# Designing a nanobody against a BrnT family toxin

Target, a BrnT family toxin from Microcystis: MKYEWDQDKSDANLEKHGLSFEDAPLVFGGKCVTFEDSRFVYGEIRYITLGKLKGRVVLIVHTPRSNKTRIISMRKANNREQKIYQKRLEEN

Starting nanobody: QVQLVESGGGLVQPGRSLRLSCAASGYDIEIHISAWYRQAPGKQRELVASINPFDNTNYADSVKGRFTISRDNGKNTVYLQMNSLKPEDTAVYYCNVGNGKYWGQGTQVTVSS

Predicted starting complex, target first:
Amino acid sequence: MKYEWDQDKSDANLEKHGLSFEDAPLVFGGKCVTFEDSRFVYGEIRYITLGKLKGRVVLIVHTPRSNKTRIISMRKANNREQKIYQKRLEEN
Amino acid sequence: QVQLVESGGGLVQPGRSLRLSCAASGYDIEIHISAWYRQAPGKQRELVASINPFDNTNYADSVKGRFTISRDNGKNTVYLQMNSLKPEDTAVYYCNVGNGKYWGQGTQVTVSS
């Protein structure tokens, strides 16, 4: 297994944002832009990834765990985040 | 071509403040990570602070609570506010953008009684 998550958090994320963590592998399978999220937390490094899911730009917060990627949250990208994604993909 | 121009360094007494600026041209800092590094005589260059496009920041333990990195996207400029300066903060400070890709020339900060 390459991905893991807390299922209760995935269910809450689906209710709140309309996005299930089950779709995260589809996002990571496409073109992504990833940043380290150094604000974070409790002795572990988190990452922010911008990518596409079914034609829309989404933002995934995740952290490495042994040989897996743990999904922390997933939501639609706001207008500024969509522009960051587009500009980074357009860089030569 | 990419240019990074640092300014704001100088000689100050302990406890005082300085604000460093790094004006970038030819490279859009809004969509890239920016950082400040420093190098004291006889030491290796070390990360002081970084900021990513989402305004997530990271600080060396030695400067936490005293230094603040920030960014003005409209001016394409990165700042380092350095408060409560100590003699051990004495170093050449370097601006870096693009995760090691581009570097400024450095600006000297000297904290001395």

The site combines helical target residues, including Arg80, Ile84, Arg88 and Glu91, with strand residues Phe35 to Ser38 and Ile48. The binder's CDR1 loop faces the helical part, while CDR2 lies mainly against the strands. Numbering is sequential along each chain, rather than by an antibody scheme. Every structure and binding effect here is a computed prediction, not a measurement.

## The CDR2 loop

What happens when D55S removes a negative charge from CDR2?

Result: Predicted binding is essentially unchanged. Neither aspartate nor serine holds a steady target contact. Binder Asp28 loses its salt bridge to target Lys87, and binder Asn56 leaves target Arg39, apparently at little cost. The starting design remains the running best.

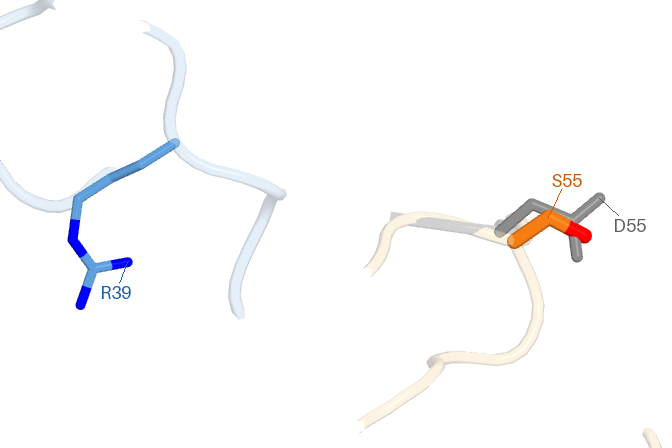
D55S beside target Arg39, with the old side chain gray, the new one orange and target residues blue. Dashes in these pictures mark polar contacts in a single prediction; the description keeps to bonds found in a majority of the models.

How does the loop respond to P53G?

Result: The calculation strongly disfavors it. Pro53 rests against target Phe35 and hydrogen-bonds through its backbone to target Arg80; with glycine, no reliable pose emerges. Glycine offers neither the ring's packing surface nor its rigidity, and both may matter.

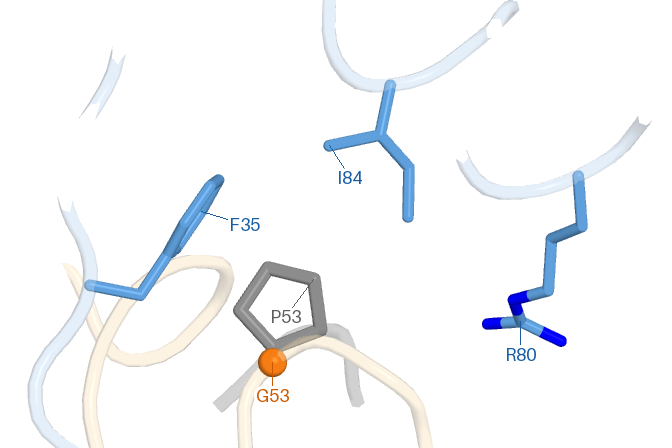
P53G with target Phe35, Arg80 and Ile84.

And a larger, nonpolar side chain there, P53L?

Result: Predicted binding is greatly reduced, again without a dependable pose. Leucine could supply hydrophobic surface for target Phe35, so proline's particular shape or backbone restraint is probably what counts.

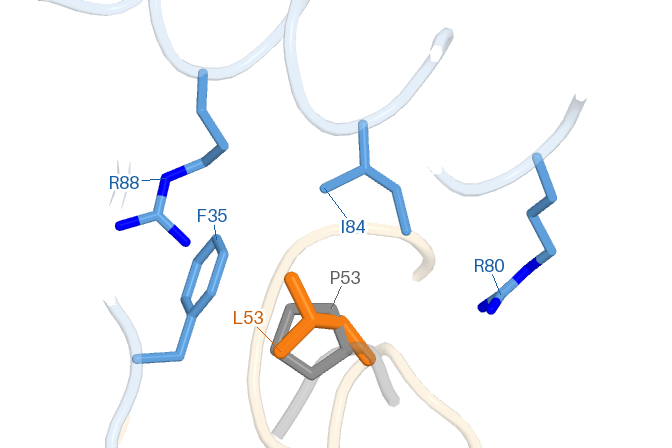
P53L with target Phe35, Arg80, Ile84 and Arg88.

What about T57L, farther along CDR2?

Result: Predicted binding stays about level. Leucine keeps threonine's hydrogen bond to target Ser38, which uses the binder's backbone and so needs no particular side chain. Binder Ile31 and Asn58 lose their packing against target Glu91 and Ser38, respectively.

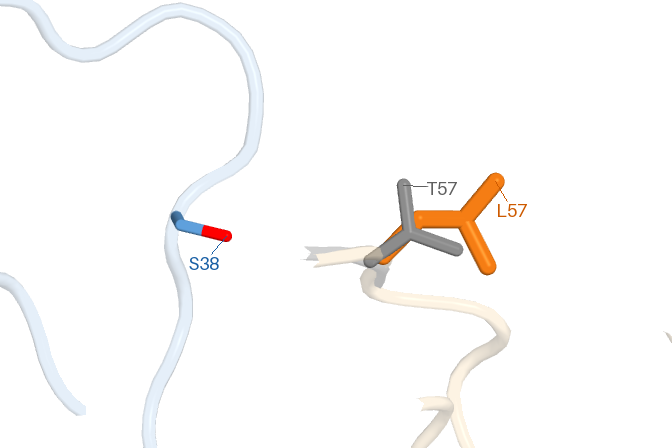
T57L beside target Ser38.

## Position 31 in CDR1 and position 52 in CDR2

How does a candidate fare with I31L+N52R, one replacement in each loop?

Result: The pair is computed to be highly unfavorable. In the running best, Ile31 lies against target Ile84, Lys87, Arg88 and Glu91, while Asn52 hydrogen-bonds to the backbone of target Glu36. The candidate cannot be placed with confidence. Leucine's different branching or arginine's bulk could be responsible.

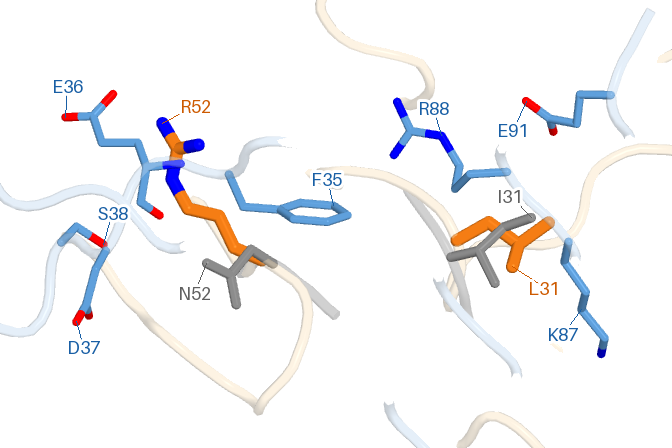
I31L+N52R laid onto the earlier pose, with target Phe35, Glu36, Arg88 and Glu91.

What if the same positions take I31P+N52M?

Result: Predicted binding is reduced. Pro31 keeps the backbone hydrogen bond to target Arg88 and most of the packing, but misses Glu91. Met52 touches target Phe35 and Glu36 without asparagine's hydrogen bond. These losses may outweigh the gains elsewhere, which include salt bridges from binder Glu30 and Asp55 to target Lys83 and Arg80.

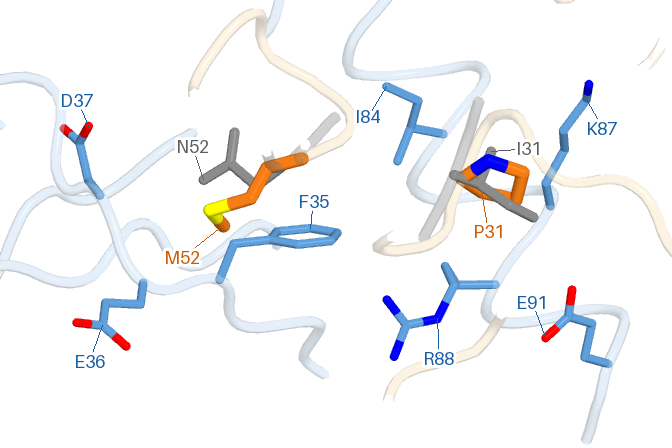
I31P+N52M with target Phe35, Glu36, Ile84, Arg88 and Glu91.

## Around CDR2 position 54

What does F54E+N56Y do in the middle of CDR2?

Result: Predicted binding is sharply reduced, and no trustworthy pose is found. Phe54 sits against target Phe35, Ile48, Leu50, Leu59 and Glu81, a largely hydrophobic patch; Asn56 hydrogen-bonds to target Asp37. Burying glutamate in that patch is probably costly, though Tyr56 may share the blame.

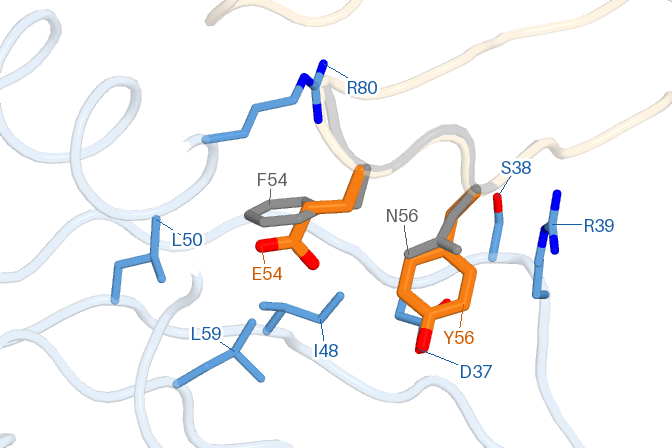
F54E+N56Y laid onto the earlier pose, with target Asp37, Arg39, Ile48, Leu50 and Leu59.

Suppose the ring only gains a hydroxyl, as in F54Y?

Result: This too is heavily disfavored by the calculation. Phenylalanine's snug placement gives way to an uncertain pose, suggesting that the patch lacks room, or a hydrogen-bond partner, for the hydroxyl.

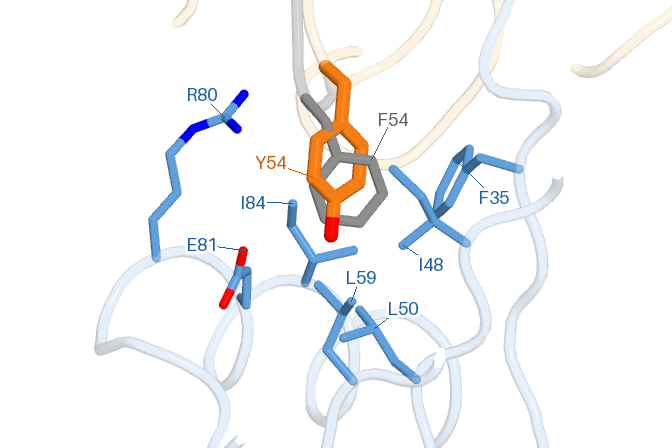
F54Y with target Phe35, Ile48, Leu50, Leu59 and Glu81.

How about F54R+D55P?

Result: The combination is computed to be very unfavorable, and its pose is unresolved. Arginine brings charge to the hydrophobic patch. Asp55 has no steady contact to lose, but proline could distort the loop, so the cause is ambiguous.

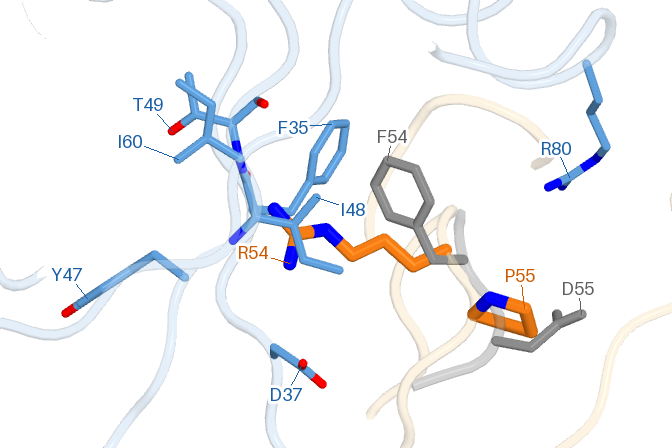
F54R+D55P laid onto the earlier pose, with target Phe35, Asp37, Ile48 and Arg80.

What follows from H32Y+F54L, which alters both loops?

Result: Predicted binding is reduced. His32 ordinarily lies against target Arg88 and hydrogen-bonds to target Glu91. Tyrosine is bulkier than histidine and leucine smaller than phenylalanine, but without a credible pose, neither replacement can be singled out.

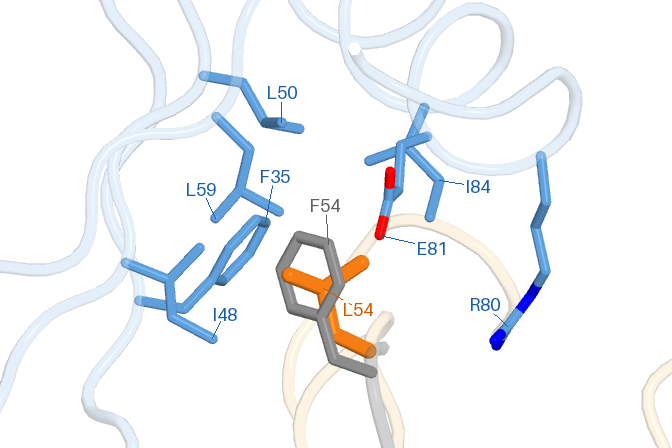
The F54L replacement with target Phe35, Ile48, Leu50 and Leu59.

What about a flexible side chain, F54M?

Result: The calculation shows no appreciable change. Methionine still reaches target Phe35, Ile48, Leu50 and Glu81, though not Leu59. The patch seems to need nonpolar character more than an aromatic ring.

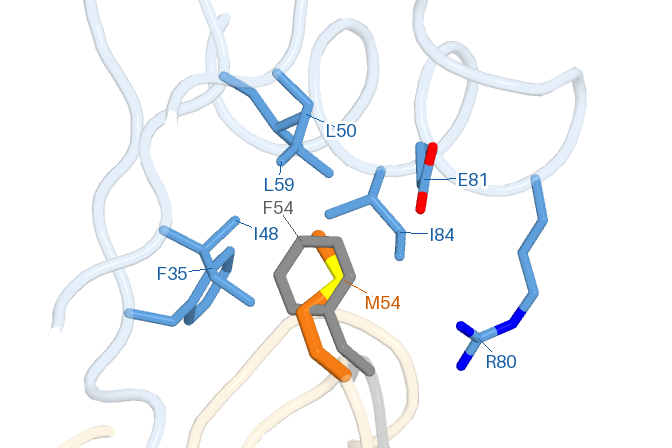
F54M with target Phe35, Ile48, Leu50, Leu59 and Glu81.

## Across both loops

What does trimming a methyl group with T57S do?

Result: Predicted binding is about the same. The backbone hydrogen bond to target Ser38 fades to a glancing contact, so that bond appears dispensable.

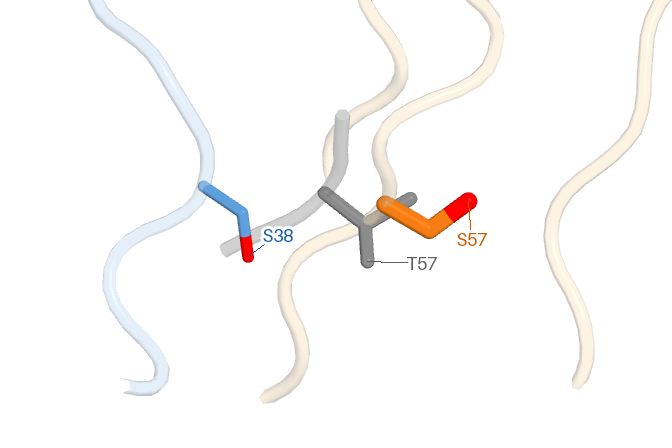
T57S next to target Ser38.

How does CDR1 take H32P?

Result: The calculation disfavors it. Proline gives up histidine's contacts with target Arg88 and Glu91. Neighboring binder Ile31 also loses its hydrogen bond to Arg88 and its packing on Glu91, suggesting that position 32 helps seat the loop. The starting design is still the running best.

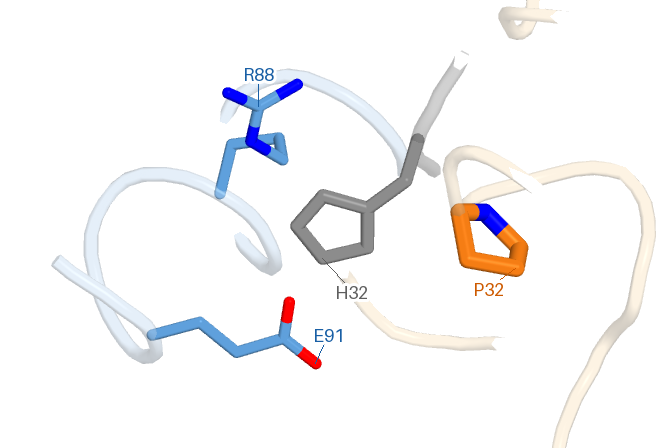
H32P with target Arg88 and Glu91.

What comes of pairing F54L+N56R?

Result: Predicted binding is improved, and this candidate becomes the running best. Leu54 covers less of the patch, keeping target Phe35 and Ile48. Arg56 turns asparagine's hydrogen bond with target Asp37 into a salt bridge and also lies against Ile48. Binder Asn52 and Pro53 gain packing on target Phe35 and Ile84, respectively, and binder Asp55 pairs with target Arg80.

Arginine's charged tip and long stem plausibly suit an acid beside a hydrophobic patch, but neither replacement is tested alone. Leucine's acceptance here hints that Tyr32 is the liability in H32Y+F54L.

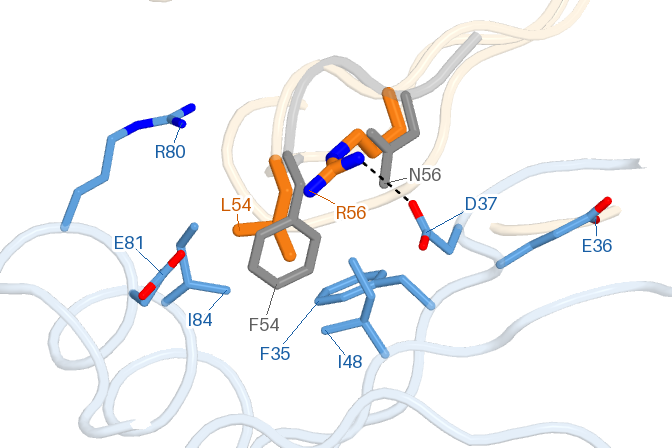
F54L+N56R with target Phe35, Glu36, Asp37 and Ile48.

On this new background, what is the effect of H32K+P53F?

Result: Predicted binding is much reduced, and the pose shifts. Lys32 forms a salt bridge with target Glu36, abandoning histidine's partners Arg88 and Glu91. Phe53 adds packing on target Ile48 but lacks proline's hydrogen bond to Arg80. Binder Ile31 loses much of its hold on the helix, and new salt bridges from binder Asp28 and Glu30 to target Arg88 apparently cannot compensate.

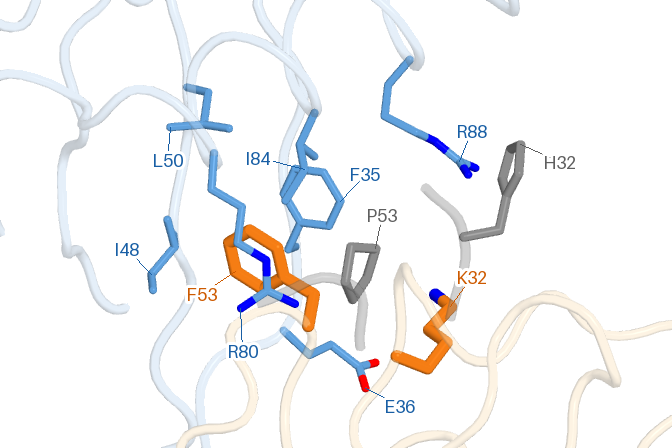
H32K+P53F with target Phe35, Glu36, Ile48, Arg80 and Arg88.

What does N58Y do at the edge of CDR2?

Result: It leaves predicted binding practically unchanged. Asparagine only grazes target Glu36 through Arg39, whereas tyrosine rests on Arg39. This peripheral contact seems to add little, and the replacement is not kept.

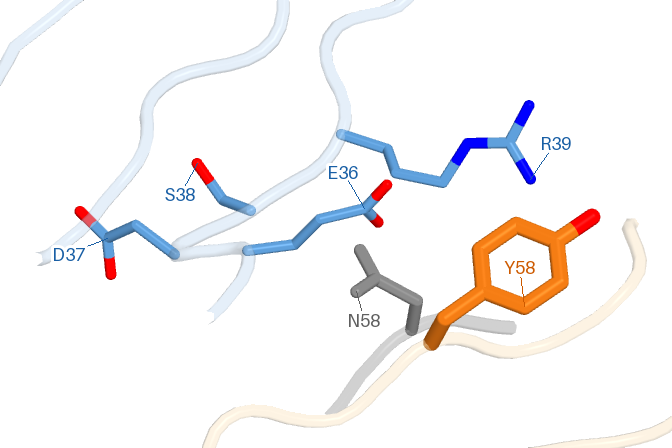
N58Y with target Glu36, Asp37, Ser38 and Arg39.

What happens with I33R in CDR1?

Result: The calculation favors it, making this candidate the running best. Neither isoleucine nor arginine touches the target steadily, so contacts do not explain the gain. An effect on loop shape or overall charge is possible.

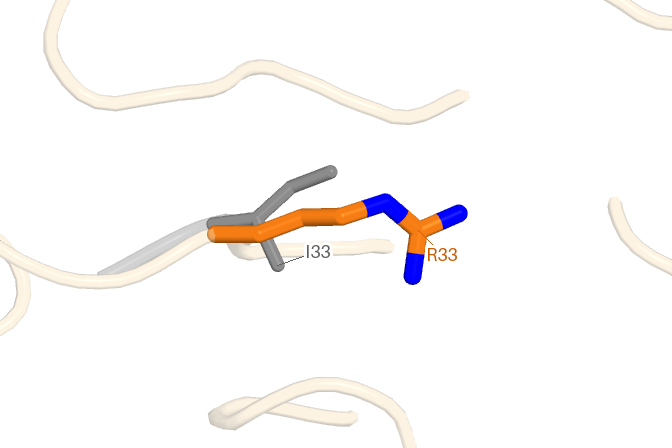
I33R, with no target residue close enough to be drawn.

## The complete interface

The best design carries I33R+F54L+N56R. Its predicted binding is greatly improved over the start, and its modelled interface is moderately confident.

Final nanobody: QVQLVESGGGLVQPGRSLRLSCAASGYDIEIHRSAWYRQAPGKQRELVASINPLDRTNYADSVKGRFTISRDNGKNTVYLQMNSLKPEDTAVYYCNVGNGKYWGQGTQVTVSS

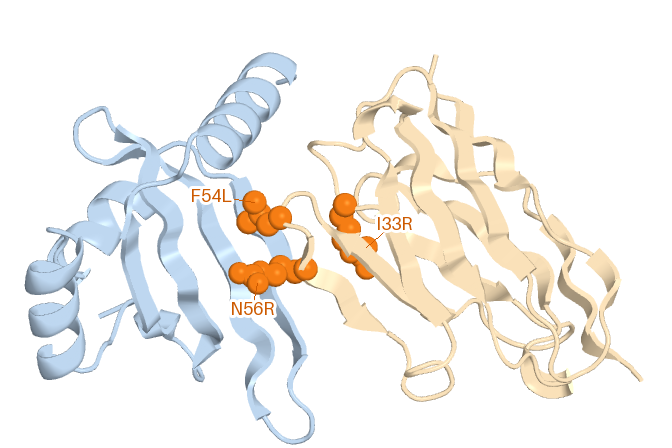
The whole final complex, target pale blue and binder pale orange, with side chains that differ from the start as orange spheres.

What does this target want? Against the helix, the predictions favor keeping binder Ile31 for packing and His32 for its hydrogen bond to target Glu91. In CDR2, they favor Asn52 facing the target's Glu36 backbone and the compact, rigid Pro53 against target Phe35.

Binder position 54 does best with a nonpolar side chain: phenylalanine, methionine or, alongside Arg56, leucine. That arginine complements target Asp37, while binder Arg33 helps for reasons unknown. Binder positions 55, 57 and 58 tolerate the single replacements tried.

The predictions argue against a hydroxyl, and probably a charge, at position 54, against replacing Pro53, and against seeking extra salt bridges at the expense of CDR1's hold on the helix.